Q: What surface does the binder cover on this target, a response regulator from Telluribacter?

A: A helix with both acidic and hydrophobic side chains, the neighbouring loops, and the start of another helix. All structures and outcomes here are computed predictions, not measurements.

Q: The target sequence is MSVTWLLIDDDTDDQYLFSSALHDVNPTLQCVTEISGMSALEKLYKEESFTPEVIFLDLNMRGLDGKQCLSELKKIDRLKEVPIIIYSTSNYPRDISETRELGAAGYIVKPTGFTEIVKTIYSLLEKPIRNTSYFFSDSSSSLCSPTQ

The starting minibinder, 93 residues long, is DEERSRRELRRRVEFLMREFREELRERLRERIEEAGGGEEERREIAREIFRQIFQRLFDKVMELAQDRNEEDKEKAIAILRYGKKRILRKLRQ

Modelled complex:
């Protein structure tokens, strides 16, 4: 079985760049993408052997919104140890606090460019992602910096 | 090889995106310092400046990618669309 990341995001460019960045950092990891919360939930309920190591979830999606999707994902028993990380353009404190209260393991504000996506993924792979150790990442002001 | 060449194209596109962001930031600073106004006027100024300089960025990126295979061209365009979306969202704040 290969190690798999799940990205739930209705924007195909965001899916493509995230998958490309993951491949650049570690080509042995698989990134499964779903275009909606509903399609992700259907896959997870239909395919009981599918258990991603981590889930990245966009908040601003058509249909089932990201917070509703987060709540539904937390109800799936086999996913109870799977960290769910918010990956959103929003940096509003309410979105951060509400998703943390709903059980998100972390919050990443979508970076402004591809290089910063690569750096973000690299740092995620340097540390175990856990449900019990919350983190927040917002690199939106910088693309390339020696201090980062 | 192809992977190294692909990474080099991505680096060049990101460099052009960085130059564009710096030019946008500088022109916004200059225009806002000269003009007073509410948030709505500032947003309109920002969108106008964005339109004025984004076309140059697009043209430069398409020139960089013109001799690449379709997959590499699509990635270059995706980087531009992502950057455009992210910048326009920040300008609405």
């Amino acid at each position: 079985m290969s190690v798999t990341w799940l990205l739930i995001d209705d924007d195909t460019d965001d899916q493509y760049l995230f998958s490309s960045a993951l491949h650049d950092v570690n080509p042995t990891l698989q990134c499964v993408t779903e275009i909606s919360g509903m399609s992700a939930l259907e896959k997870l309920y239909k395919e009981e052997s599918f258990t991603p190591e981590v889930i990245f979830l966009d908040l601003n999606m058509r249909g089932l919104d990201g917070k509703q999707c987060l709540s539904e994902l937390k109800k799936i028993d086999r996913l109870k140890e799977v960290p769910i990380i918010i990956y959103s353009t929003s940096n509003y404190p309410r979105d951060i606090s509400e998703t943390r209260e709903l059980g998100a393991a972390g919050y990443i504000v979508k970076p402004t460019g591809f290089t910063e996506i690569v750096k973000t993924i690299y740092s995620l792979l340097e540390k175990p992602i856990r449900n019990t150790s919350y983190f927040f990442s917002d690199s939106s002001s910088s693309l390339c910096s020696p201090t980062q | 090889d192809e992977e190294r060449s692909r990474r080099e194209l991505r680096r060049r596109v990101e460099f052009l995106m960085r130059e564009f962001r710096e030019e946008l930031r500088e022109r916004l600073r200059e225009r806002i310092e000269e003009a007073g106004g509410g948030e709505e006027e500032r947003r309109e100024i920002a969108r106008e400046i964005f339109r004025q300089i984004f076309q140059r960025l697009f043209d430069k990126v398409m020139e960089l990618a013109q001799d690449r295979n379709e997959e590499d061209k699509e990635k270059a365009i995706a980087i531009l669309r992502y950057g455009k979306k992210r910048i326009l969202r920040k300008l609405r704040q």

How do they meet?

A: Through binder helices 1 and 3. Helix 3 sets Y82 among the target's L17, P111 and I117, while its R81 and K85 pair with target aspartates. From helix 1, R10 and E14 lie against the target's F114.

Q: What does E22Q/L91Y do to the binder?

A: The modelled interface deteriorates, and the mutant has no reliable docked position. Neither original residue has a lasting target contact, so the cause is unclear. The starting design remains the reference, the best so far, on which each mutant is built.

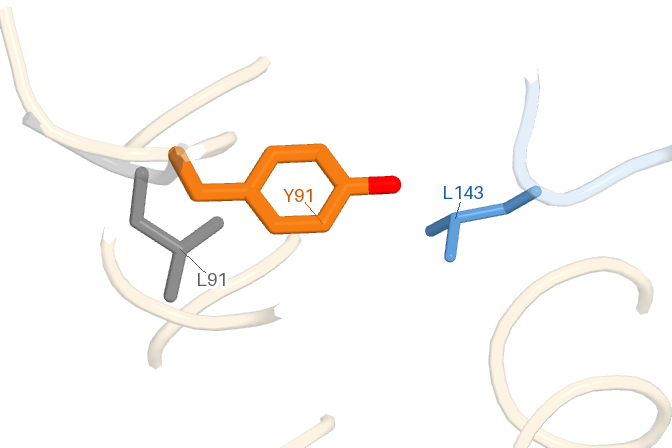
L91Y near the target's L143, with the old side chain gray, the new one orange and target residues blue. Each close-up shows one of several predicted models, with close polar atoms joined by dashes; the description keeps to bonds found in a majority of the models.

Q: And E14D/R21Q/R86L?

A: The modelled interface improves, and this becomes the reference. The binder's shorter D14 keeps the hydrogen bond to the target's F114 backbone and adds one to T115, plausibly suiting the exposed amides where that helix begins. L86 gives up arginine's backbone bonds but still rests against the target's T89, K110 and T112, without bringing a positive charge beside that lysine. Q21 only grazes T112. No single substitution can take the credit.

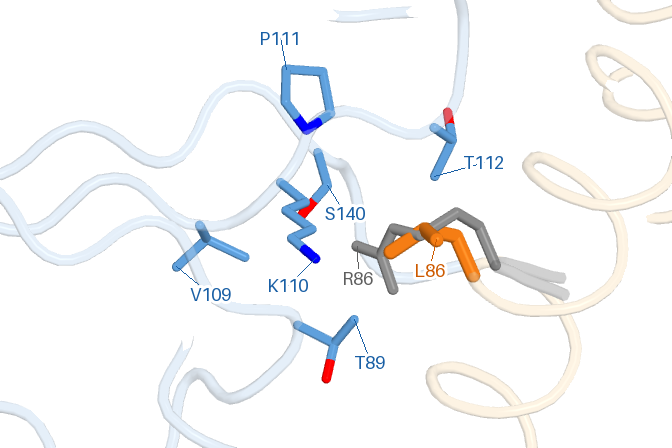
R86L beside the target's T89, K110, P111 and T112.

Q: What about R25E/L80A?

A: Here the modelled interface deteriorates. R25 brushes the target's S141 and L143, whereas glutamate makes no lasting contact, and position 80 makes none either way. The binder's R81 also stops packing against the target's D13. Charge reversal or poorer internal packing could be responsible; the reference stands.

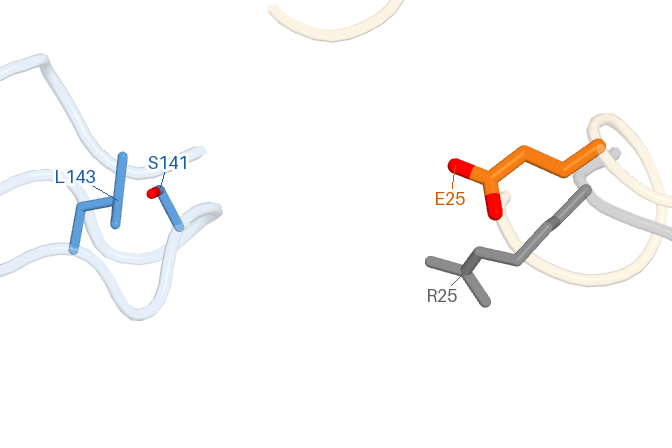
R25E near the target's S141 and L143.

Q: How does R89H fare alone?

A: It improves the modelled interface and is carried forward. Histidine loses arginine's hydrogen bond to the target's T89 but still leans on that residue, and the binder's I87 gains contact with T112. A compact ring may fit this loop better than a long, charged chain.

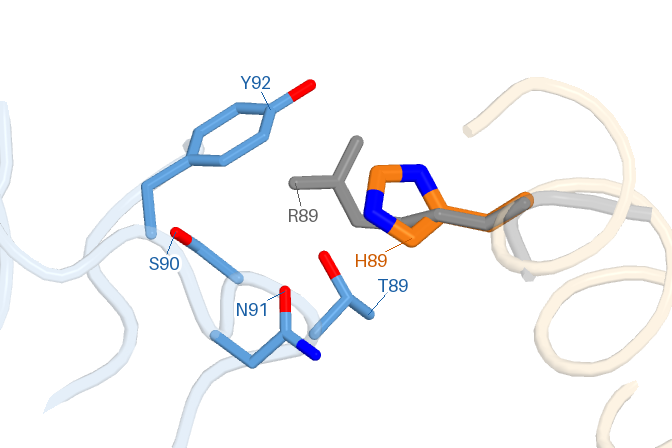
R89H beside the target's T89, S90, N91 and Y92.

Q: What comes of M17V/G83S?

A: The modelled interface improves, and both substitutions enter the reference. G83 only skims the target's T112, whereas serine hydrogen-bonds to its backbone. A small hydroxyl group seems suited to this close approach, though V17, which like methionine has no lasting target contact, could help indirectly.

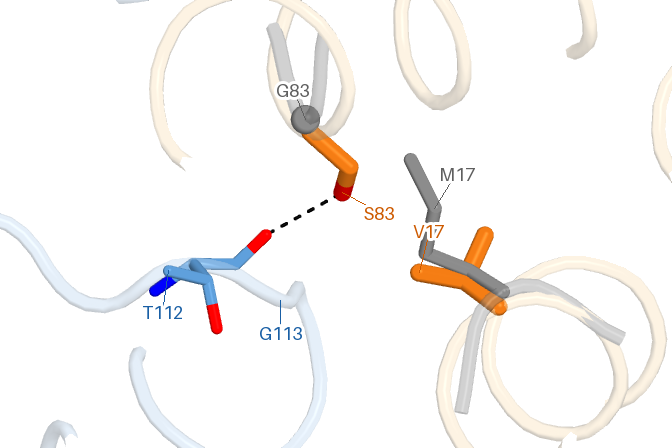
G83S and M17V, with the target's T112 and G113.

Q: And R25G/K90V/L91Y?

A: The modelled interface deteriorates sharply, so the reference is unchanged. In its model, R25 hydrogen-bonds to the target's S141, K90 lies along T112 and bonds to S140, and L91 touches L143. All these contacts disappear, as does the bond from the binder's Q93 to the target's N91. Glycine and valine lack the reach and polar tips of the residues they replace, but the blame cannot be divided.

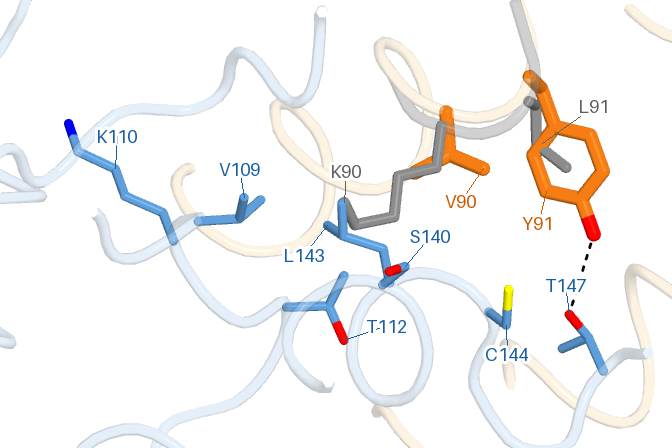
K90V and L91Y near the target's T112, S140 and L143.

Q: What happens with Q21T/L28P?

A: The modelled interface deteriorates, and the pair is dropped. Position 21 trades a hydrogen bond with the target's T112 for contact with L143, while position 28 loses its own L143 contact. Proline also lacks the amide hydrogen a helix needs, so it may distort helix 1.

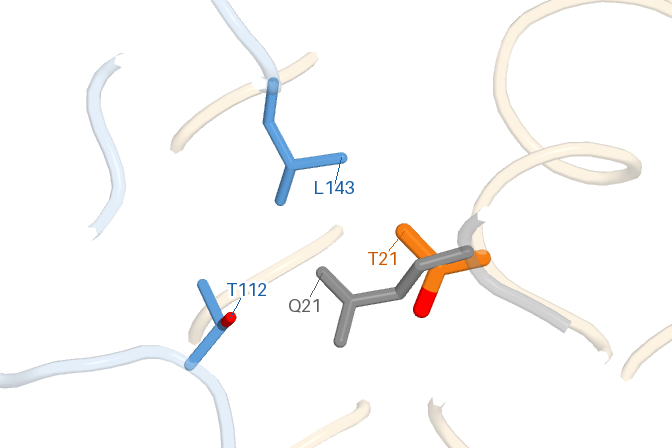
Q21T with the target's T112 and L143.

Q: How about E74K/L91Y?

A: There is a large deterioration in the modelled interface, and neither is kept. Position 74 has no lasting target contact before or after, and tyrosine loses leucine's contact with the target's L143. Elsewhere, the binder's A78 and I79 gain packing, but R7, R10 and I87 lose contacts with the target's D24, S20 and T112, respectively. The bulkier ring may disturb how the binder sits.

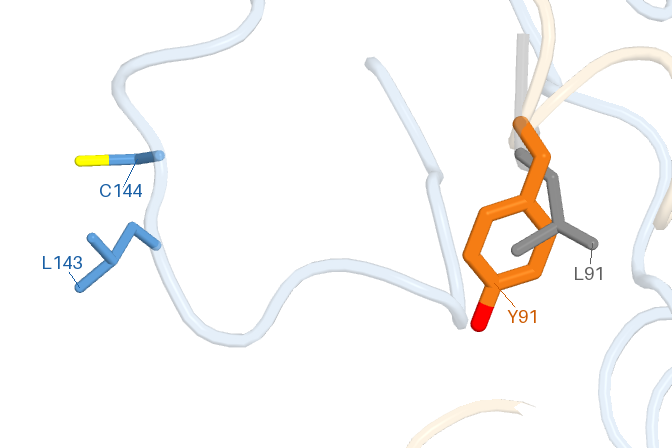
L91Y near the target's L143 and C144.

Q: What does R10A/F15A do?

A: The modelled interface improves, giving a new reference. R10 lies against the target's Y16, S20 and F114 and forms a salt bridge with D24; alanine keeps only the F114 contact. Position 15 has no lasting contact either way. The binder shifts, Q21 loses its bond to T112, and the binder's K75 gains a hydrogen bond to S20 and contact with F114. Removing bulk may let helix 3 settle better, though either alanine could be responsible.

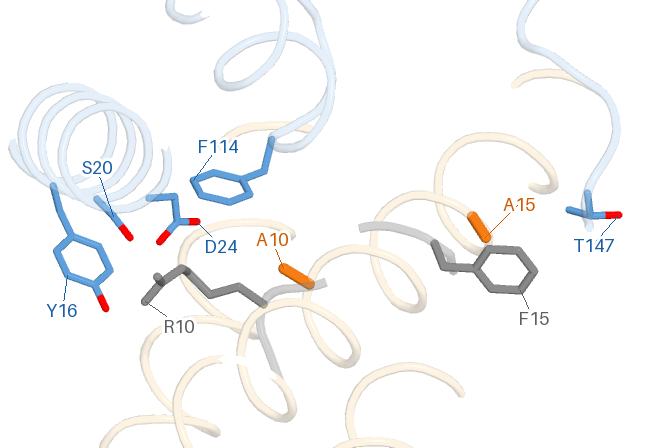
R10A and F15A, with the target's Y16, S20, D24 and F114.

Q: And R6M/A65I?

A: The modelled interface is essentially unchanged, and the reference stays. Neither position, in helix 1 or helix 2, holds a target contact before or after, so the added hydrophobic surface apparently finds no partner there.

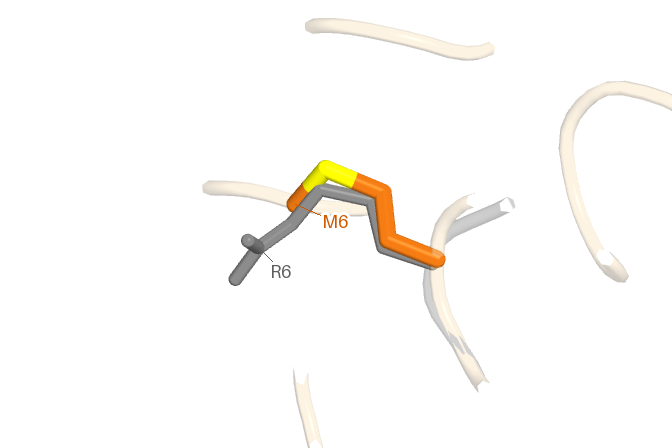
R6M, with no target residue close enough to be drawn.

Q: What about K75L/I87T/Q93N?

A: The modelled interface deteriorates markedly, and the mutant is set aside. Leucine preserves K75's packing against the target's Y16 and F114 but cannot make its hydrogen bond to S20 or salt bridge with D24. T87 newly grazes the target's L143, and the binder's terminal residue switches from the target's N91 to Y92. The binder shifts, and S83 loses its bond to T112. Losing lysine's charged tip is a plausible contributor.

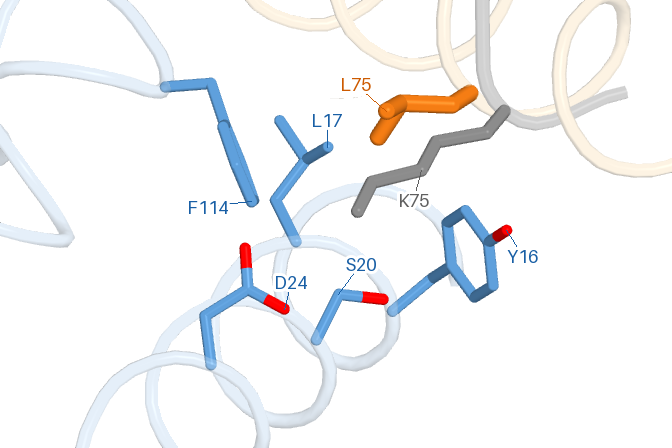
K75L among the target's Y16, L17, S20, D24 and F114.

Q: How does Q21N/I79T fare?

A: The modelled interface deteriorates, leaving the reference in place. I79 nestles against the target's L17 and F114, which the smaller, more polar threonine hardly reaches. N21 loses glutamine's faint touch on T112, and the binder's K90 loses its bond to S140. Despite new contacts elsewhere, poorer coverage of that hydrophobic patch is a likely cause.

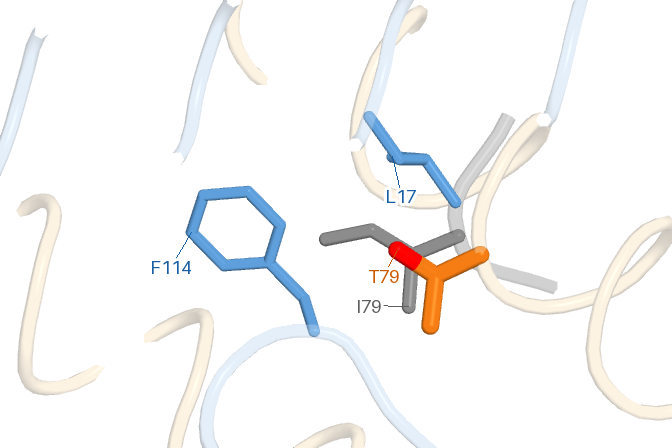
I79T beside the target's L17 and F114.

Q: And R29Q?

A: The modelled interface holds about level, so the substitution is not adopted. Neither side chain at this helix 1 position engages the target, and the charge seems dispensable.

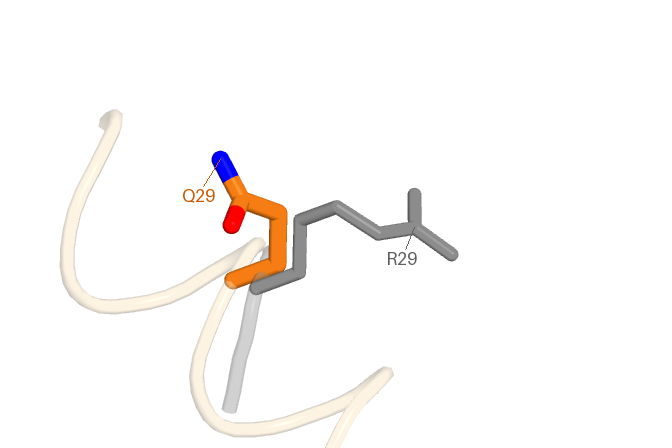
R29Q, with no target residue near enough to show.

Q: What comes of R6M/K75L/K90V?

A: It makes the modelled interface deteriorate, and the reference is retained. L75 again keeps the aromatic contacts while losing the target's S20 and D24. V90 exchanges lysine's contacts with T112 and S140 for one with L143. M6 now touches D24, and the binder's R7 forms a salt bridge there, apparently without making up the loss. The binder's D14 also stops packing against F114 and T115.

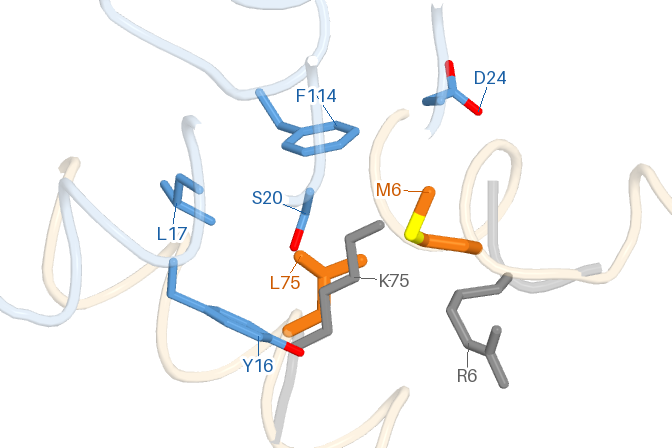
K75L and R6M, with the target's Y16, S20, D24 and F114.

Q: What does E22N do?

A: The modelled interface hardly changes, and E22 stays. Neither glutamate nor asparagine makes a lasting target contact from this part of helix 1, consistent with a tolerant position.

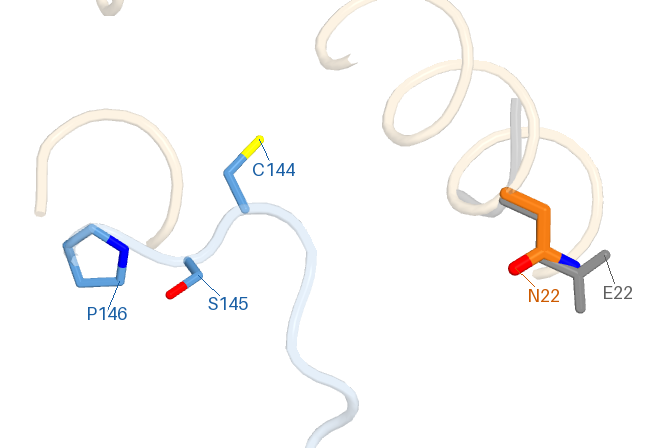
E22N near the target's C144, S145 and P146.

Q: How about E74K/I87T/L91Y?

A: The modelled interface deteriorates, and none is kept. K74 gains contact with the target's Y16, while positions 87 and 91 have no lasting target contact before or after. The binder's D14 loses packing with T115, and L86 with K110. Every mutant containing L91Y fares worse, but it never appears alone, and lost L143 contact cannot explain this case.

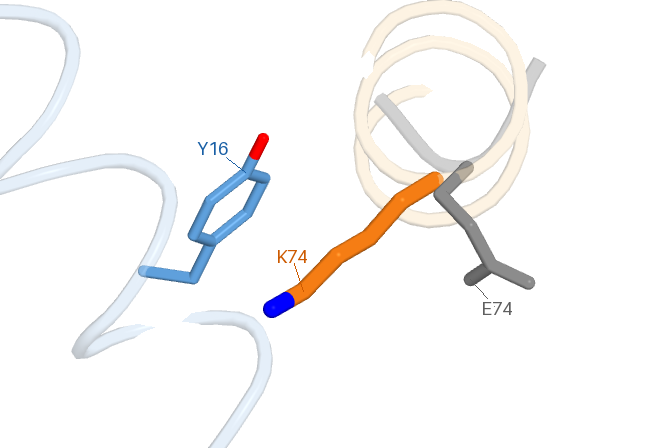
E74K beside the target's Y16.

Q: And K85Y?

A: The modelled interface deteriorates steeply, so lysine stays. K85 forms salt bridges with the target's D11 and D14, whereas tyrosine merely grazes T89. Pairing with these aspartates appears to matter much more than any repulsion from the target's nearby K110.

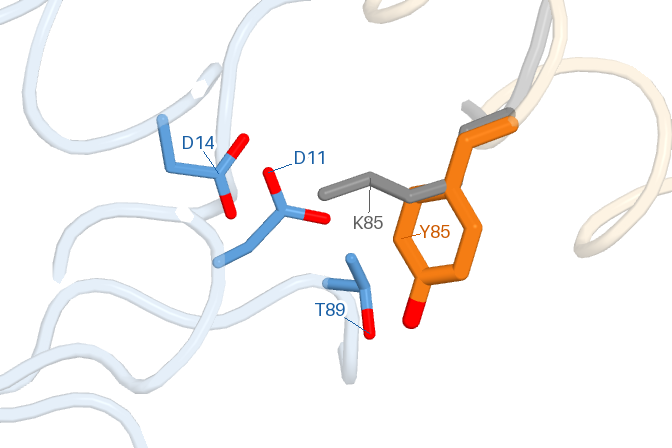
K85Y with the target's D11, D14 and T89.

Q: Which design is best overall?

A: The one carrying R10A/E14D/F15A/M17V/R21Q/G83S/R86L/R89H. Its modelled interface is greatly improved over the start and is predicted with confidence.

Its sequence is DEERSRRELARRVDALVREFQEELRERLRERIEEAGGGEEERREIAREIFRQIFQRLFDKVMELAQDRNEEDKEKAIAILRYSKKLILHKLRQ

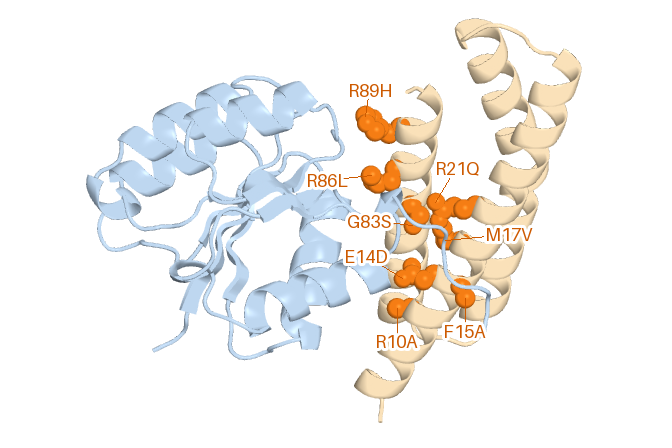
The whole final complex, with the target pale blue, the binder pale orange and side chains that differ from the start as orange spheres.

Q: What does this target want from a binder?

A: The predictions favor a helix 3 that matches both its charges and its hydrophobic patch. The clearest case is lysine at binder position 85, facing the target's D11 and D14. Lysine also suits position 75, lying along Y16 and F114 while reaching S20 and D24, and position 90, reaching S140. Hydrophobic I79 covers the target's L17 and F114. The binder's Y82, wedged among L17, P111 and I117, and R81, paired with D13, look central but are never varied.

Elsewhere the models favor compact side chains: binder A10 against F114, D14 bonding to F114 and T115, S83 bonding to T112, L86 beside K110, and H89 against T89. Of these, only H89 is tested alone.

They disfavor tyrosine at binder position 85 and, on evidence from combined substitutions, hydrophobic replacements for K75 or K90, threonine at 79, tyrosine at 91, loss of R25, and proline within helix 1.